An antibody Fv against Cx9C motif-containing protein 4

An arginine flanked by two lysines was the most distinctive residue of this site on mitochondrial Cx9C motif-containing protein 4 from Mucoromycota. The site also took in a loop of serines, prolines and cysteines, and a helical surface bearing aliphatic side chains.

Target sequence: MPQQTFPPCQKLACDIQDCLSKNNYQEIKCEKVIQALRTCCEELLESGGSSPCCPKRKYGKKESH

Starting Fv: VH: EVQLVQSGAEVKKPGSSVKVSCKASGYTRTGPFIHWVRQAPGQGLEWIGEINYYNGRANYNQKFKDRATLTVDKSTSTAYMELSSLRSEDTAVYYCARPGTKPGLLYGISIWGQGTLVTVSS VL: DIQMTQSPSSVSASVGDRVTITCKASQGDDYDVAWYQQKPGKSPKLLIYADDYLASGVPSRFSDSGSGTDFTLTISSLQPEDFATYFCQQRKYTLMTFGGGTKVEIK

Modelled complex:
Amino acid sequence: MPQQTFPPCQKLACDIQDCLSKNNYQEIKCEKVIQALRTCCEELLESGGSSPCCPKRKYGKKESH
Amino acid sequence: EVQLVQSGAEVKKPGSSVKVSCKASGYTRTGPFIHWVRQAPGQGLEWIGEINYYNGRANYNQKFKDRATLTVDKSTSTAYMELSSLRSEDTAVYYCARPGTKPGLLYGISIWGQGTLVTVSS
Amino acid sequence: DIQMTQSPSSVSASVGDRVTITCKASQGDDYDVAWYQQKPGKSPKLLIYADDYLASGVPSRFSDSGSGTDFTLTISSLQPEDFATYFCQQRKYTLMTFGGGTKVEIK
């Protein structure tokens, strides 16, 4: 019986943790899931939303082209 | 409200092992990881490792991987940390800890057990 | 192989002072930073997580700033209950490293 909803982008954060655990923390092998979280967080923050899975220093207001 | 209740203090001889329990009491449908952290007297915090409560997969600080074993018993809502080949420098307070009431692997660790003092002396 | 260097190791301050505590990571970006307060004989207490989220019940005088490898905890106006030891904690996904701690003492 959930009293709480999952924060936005949480599944993608969990997917990164799972991928890293399976690959001995080799980030190069998890680039796709890492990018998926980045895309989710950037879209969320641009729309004015927030999530503990999307730290603003990491995903917000970055220089982009 | 979630509480983590740890087993009592232990006095151990060098070369022996210790197994500390950490029982969740109250409502505990929070994130999957249970962390173990120790603190030697007058010293800082040292992460020992974590265990995924649901699938039993553990990750260890390399310093401890040869001596520490993390397990869970879901039927009793209890996590265990066993440390073998004890030395005097293993004297510390051992904490179990987990993320708070919201699900998420990226949350800070807001729920801490009361700590278990393990003293290793001859 | 992530290392956290926390400074200063101690600071003497008076009520009302602005106190800053710094953590530096041995490697750059992609880290979450959390801050903990610990009083003698007590378990650590979470103050800040996911860079800038205050934990429940933590006063707004606590804040985090920084980027890359450098992070700062600021107490804007020190209160009597803030005399404690403070730890930073950096996490790269599940791998965790704590700073050495900063003891904030009454002057």

All structures and outcomes here came from a structural model and, though plausible, were not verified by experiment. Binder residues carry H: or L: for the heavy or light chain, target residues have no prefix, and numbering is sequential along each chain.

H:Tyr107→Glu, in CDR-H3, was predicted to make little difference. The model could not place the Fv reliably with either the ring or the carboxylate, so there were no contacts to compare. The starting design remained the parent.

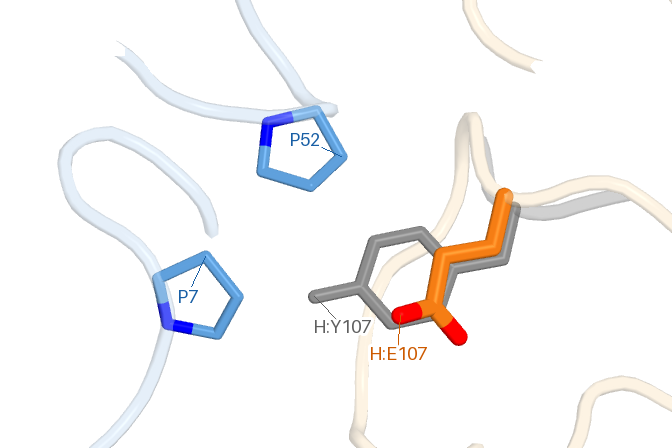
H:Tyr107→Glu with target Pro7 and Pro52, showing the old side chain in gray, the new one in orange and target residues in blue. Throughout, dashed lines are the polar contacts of just the one model drawn; only those that persist from model to model count as bonds in the text.

H:Pro103→Leu/L:Tyr53→Phe came out ahead in the prediction and became the parent. The Fv now adopted a defined orientation, with L:Phe53 of CDR-L2 against Ser51 and Pro52, while H:Leu103 of CDR-H3 made no consistent contact. A phenyl ring suits the nonpolar face of a proline, but removing a proline from CDR-H3 could also have reshaped that loop, so neither mutation could take sole credit.

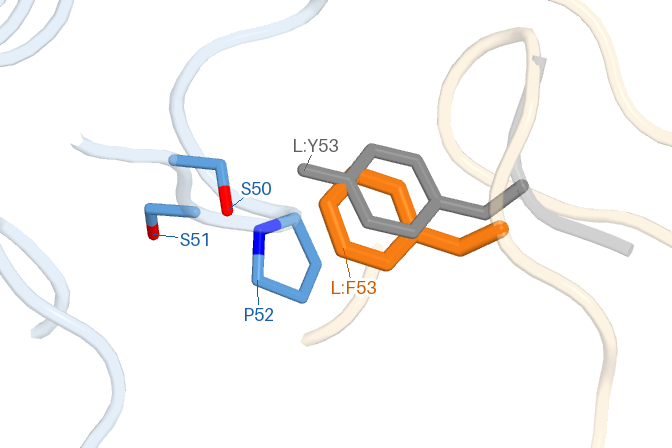
L:Tyr53→Phe with target Ser50, Ser51 and Pro52.

H:Leu105→Ile was predicted to be harmless but offered no gain, and was not kept. The CDR-H3 leucine had rested against Cys14, whereas its branched isomer found no lasting partner, suggesting that this contact contributed little.

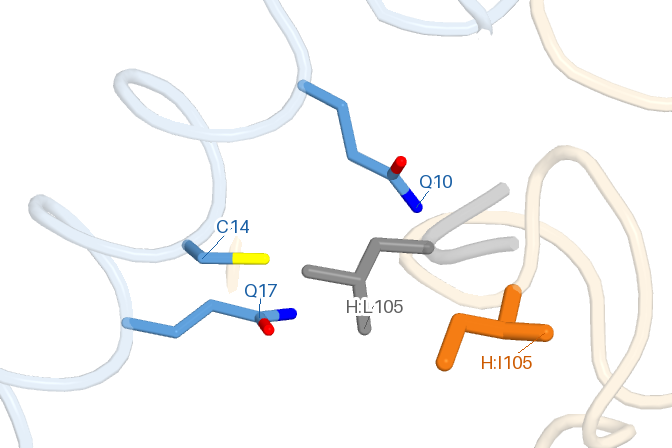
H:Leu105→Ile with target Gln10, Cys14 and Gln17.

With H:Arg57→Lys, in CDR-H2, the prediction came out about level. The arginine had only grazed Ser21 and Lys22. The lysine lay against Asn24, and H:Leu105 picked up Ile16. These contacts brought no evident advantage, and the parent stood.

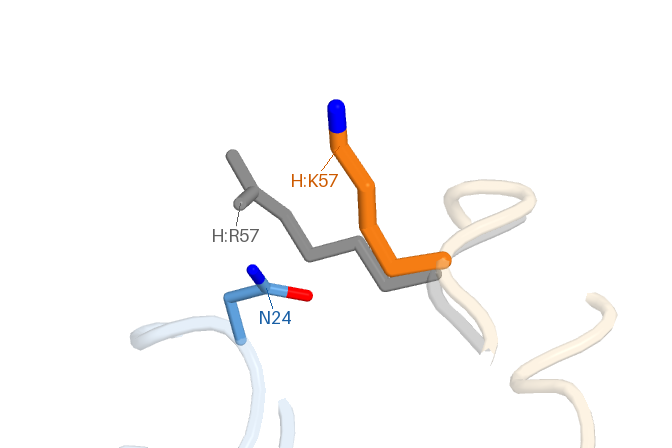
H:Arg57→Lys with target Asn24, the parent superimposed on the variant's pose.

L:Tyr93→Arg, in CDR-L3, was expected to hurt. The tyrosine had nestled against Ile16, Leu20, Glu27 and Ile34, and with arginine the Fv lost its defined placement. Despite the nearby glutamate, this largely hydrophobic helical patch probably suited a ring better than a flexible, charged side chain.

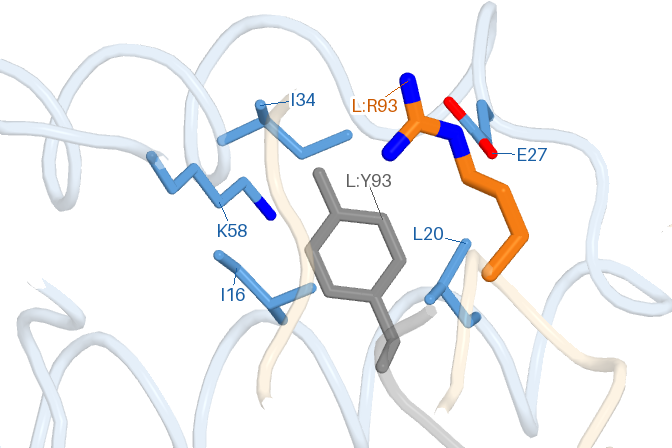
L:Tyr93→Arg, overlaid on the parent's pose, with target Ile16, Leu20, Glu27, Ile34 and Lys58.

L:Asp51→Arg was predicted to impair binding severely. This CDR-L2 aspartate had fitted against Pro55 and Arg57, forming a salt bridge with the arginine and a hydrogen bond to its backbone. The variant could not be placed with confidence, plausibly because it removed that pairing and brought a positive charge to the basic run of Lys56, Arg57 and Lys58.

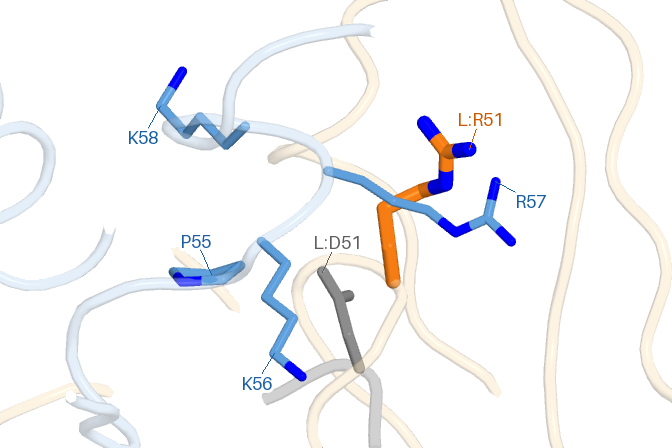
L:Asp51→Arg with target Pro55, Lys56, Arg57 and Lys58.

The variant L:Asp29→Ile/L:Tyr93→Phe came out behind in the prediction. In the parent, L:Asp29 of CDR-L1 had brushed Arg57 and Lys58, and L:Tyr93 had covered the helical patch. The variant had no settled orientation, and since a charge and a hydroxyl went together, this comparison could not apportion the blame.

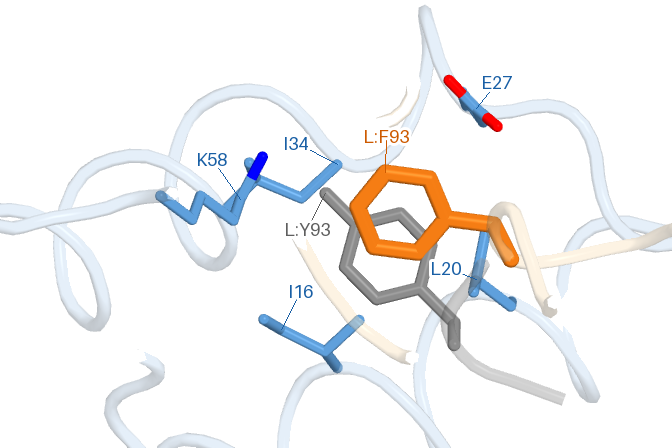
L:Tyr93→Phe with target Ile16, Leu20, Glu27, Ile34 and Lys58.

H:Asn55→Gln/L:Tyr49→Pro was predicted to be very harmful. H:Asn55 of CDR-H2 had only just reached Ser21, while framework residue L:Tyr49 had leaned on Pro52. No reliable complex emerged for the variant. Proline would remove the aromatic contact and might distort the strand leading into CDR-L2, although its effect was not separated from the glutamine's.

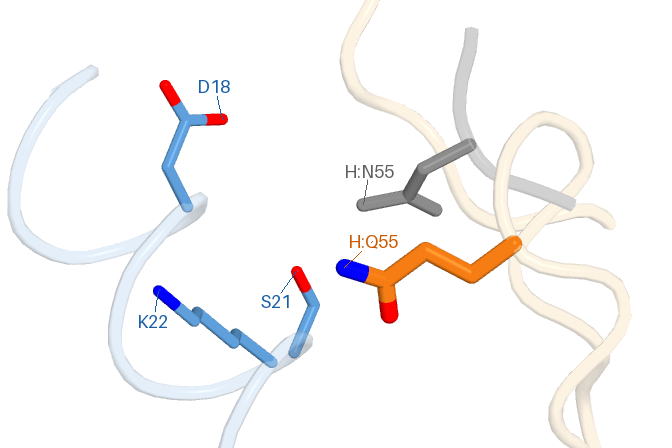
H:Asn55→Gln with target Asp18, Ser21 and Lys22.

L:Asp51→His was expected to hurt binding, and left the position of the Fv uncertain. Histidine can form hydrogen bonds, but it is bulkier than aspartate and has no negative charge, so it presumably could not replace the salt bridge to Arg57.

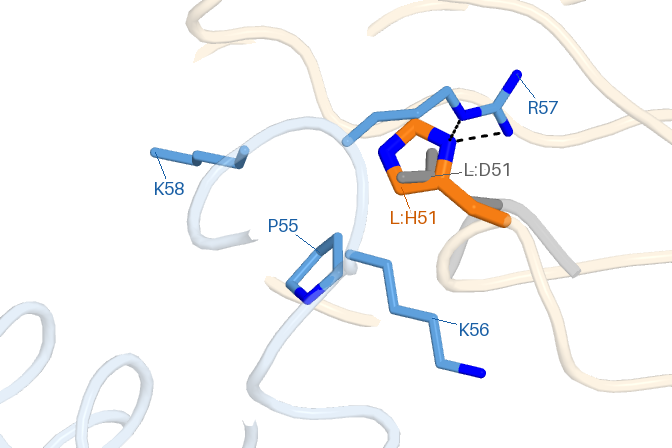
L:Asp51→His with target Pro55, Lys56, Arg57 and Lys58.

L:Asp30→Tyr, in CDR-L1, was predicted to improve binding greatly and was carried forward. The backbone hydrogen bond to Lys58 survived, and the new ring lay against Arg57. Next door, L:Tyr31 gained a hydrogen bond to the backbone of Cys53 and contacts with Pro55 and Tyr59. Arginine offers a broad surface for an aromatic ring, and covering it seemed to seat the loop better than an acid that had made no salt bridge.

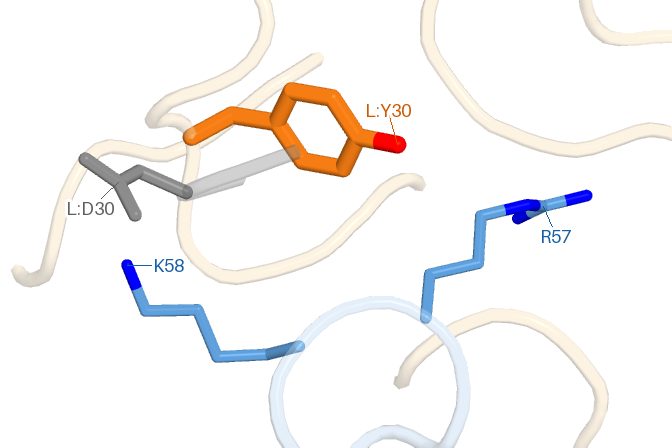
L:Asp30→Tyr with target Arg57 and Lys58.

Against this new parent, H:Asn59→Trp/L:Asp51→Met came out far behind in the prediction. H:Asn59 of CDR-H2 had contacted Tyr25 and L:Asp51 had paired with Arg57, but the variant found no dependable placement. Losing the carboxylate fitted the earlier results at L:Asp51, though the bulky tryptophan may have contributed too.

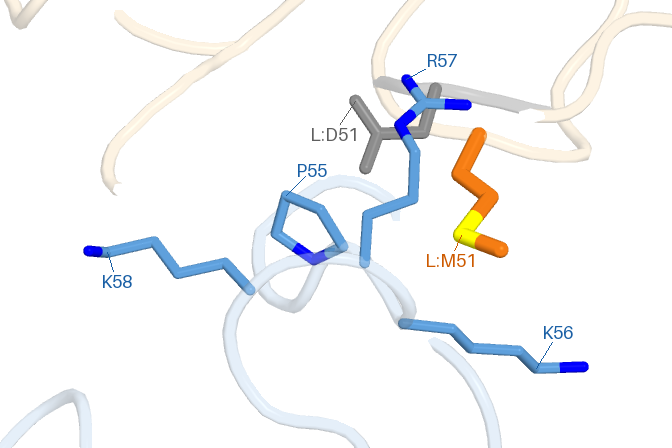
L:Asp51→Met with target Pro55, Lys56, Arg57 and Lys58.

H:Leu103→Ile/L:Tyr93→Arg was predicted to impair binding. H:Leu103 had touched Pro7 in this parent, and isoleucine made no stable contact. L:Arg93 kept Leu20, formed a salt bridge with Glu27 and hydrogen-bonded to Tyr59, but gave up Ile16 and Ile34 and sat near the like charge of Lys58. Elsewhere, H:Lys102 reached Phe6 and L:Phe53 reached Ser50, while L:Tyr30 lost its backbone hydrogen bond to Lys58. The new interactions apparently did not repay the losses, in keeping with the result for L:Tyr93→Arg alone.

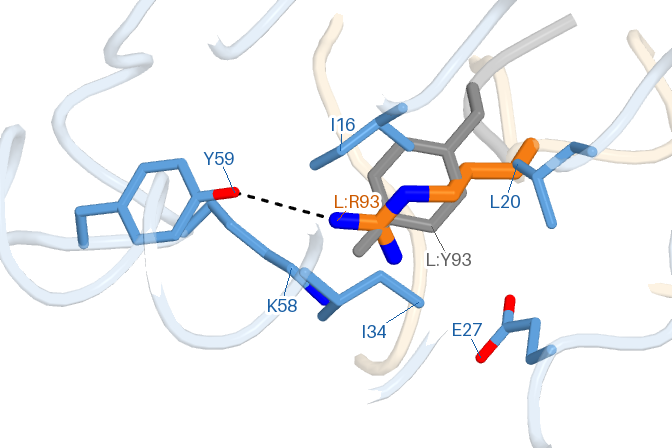
L:Tyr93→Arg with target Ile16, Leu20, Glu27, Ile34, Lys58 and Tyr59.

H:Tyr107→Phe was expected neither to help nor to hurt. The ring stayed on Pro52 and also met Cys53, so the hydroxyl appeared dispensable. The parent kept its tyrosine.

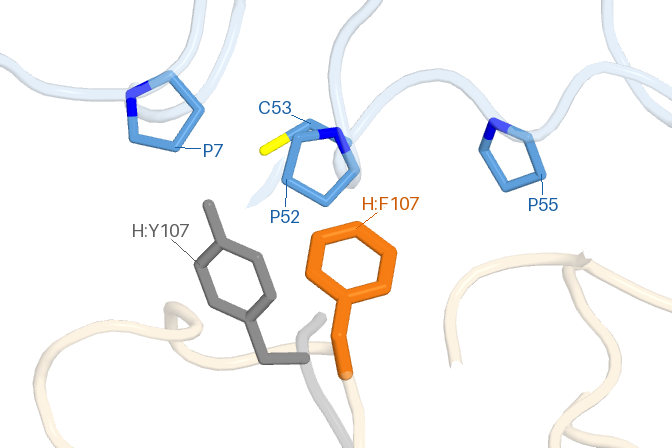
H:Tyr107→Phe with target Pro7, Pro52, Cys53 and Pro55.

L:Tyr93→Phe, on its own, was predicted to be helpful and gave the new parent. The ring held the same partners, Ile16, Leu20, Glu27 and Ile34. Elsewhere, H:Asn52 came against Ser21, H:Arg57 gained a backbone hydrogen bond to Tyr25, and L:Asp51 bonded to the backbone of Lys56. Shedding the hydroxyl may have let the ring settle more comfortably on the nonpolar patch. This cast suspicion on L:Asp29→Ile in the earlier pair, although the parent had changed in between.

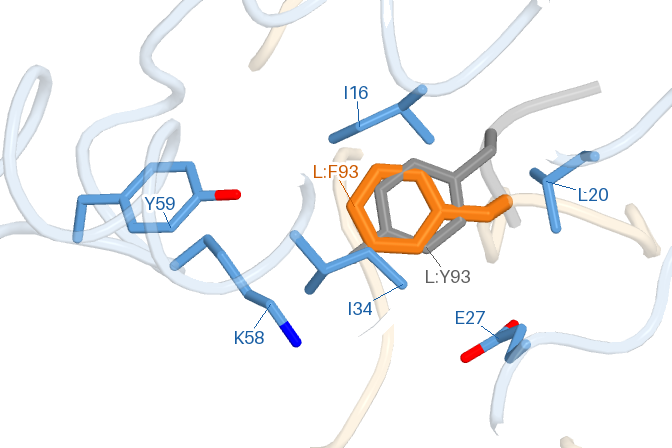
L:Tyr93→Phe with target Ile16, Leu20, Glu27, Ile34, Lys58 and Tyr59.

L:Asp29→Tyr came out behind in the prediction. Both side chains merely skimmed Lys58, so direct contacts did not explain the difference. However, the hydrogen bonds from L:Tyr30 to Lys58 and from L:Asp51 to Lys56 disappeared. The aspartate may have supported the loop's shape or complemented the basic stretch from a distance.

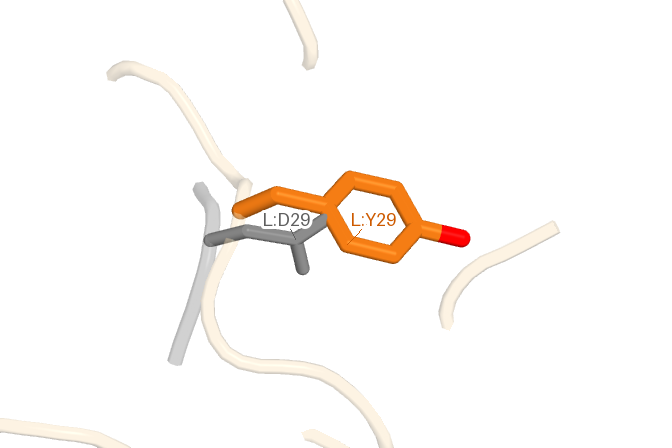
Close-up of L:Asp29→Tyr, with no target residue near enough to be drawn.

The best design overall therefore carried H:Pro103→Leu/L:Asp30→Tyr/L:Tyr53→Phe/L:Tyr93→Phe. It came out far ahead of the start in the prediction, with a confidently modelled interface.

Final Fv: VH: EVQLVQSGAEVKKPGSSVKVSCKASGYTRTGPFIHWVRQAPGQGLEWIGEINYYNGRANYNQKFKDRATLTVDKSTSTAYMELSSLRSEDTAVYYCARPGTKLGLLYGISIWGQGTLVTVSS VL: DIQMTQSPSSVSASVGDRVTITCKASQGDYYDVAWYQQKPGKSPKLLIYADDFLASGVPSRFSDSGSGTDFTLTISSLQPEDFATYFCQQRKFTLMTFGGGTKVEIK

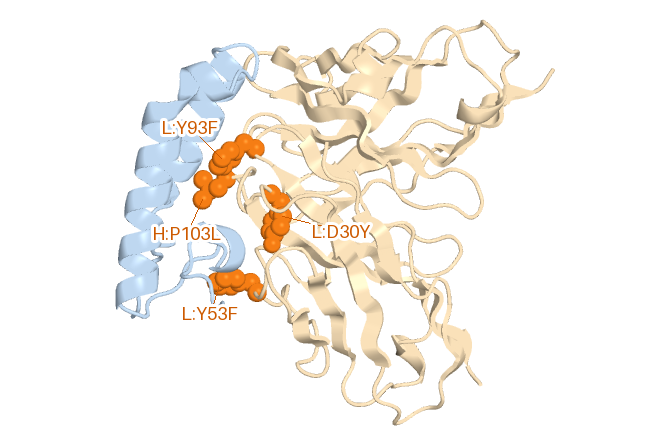
The final complex, with the target in pale blue, the binder in pale orange and side chains that differ from the start as orange spheres.

Taken together, the predictions favored a binder that met the target's Arg57 with both charge and aromatic surface: an aspartate at L:51 for the salt bridge and a tyrosine at L:30 to cover the side chain. Framework residues L:Asp64 and L:Phe71 also engaged that arginine, and L:Asp52 paired with Lys56. The helical patch around Ile16, Leu20 and Ile34 favored a nonpolar ring at L:93, phenylalanine being the best tried. Aromatic rings at L:31, L:49, L:53 and H:107 lined the loop bearing Pro52 and Pro55, while H:Phe33 and CDR-H2 met Ser21 and Tyr25, though most of these contacts were not tested singly.

The predictions argued against removing the acid at L:51, especially in exchange for a positive charge, against arginine at L:93, and against a bulky, uncharged replacement for L:Asp29. Proline at L:49 was suspect, though tried only in a pair. Conservative swaps at H:57, H:105 and H:107 were expected to change little.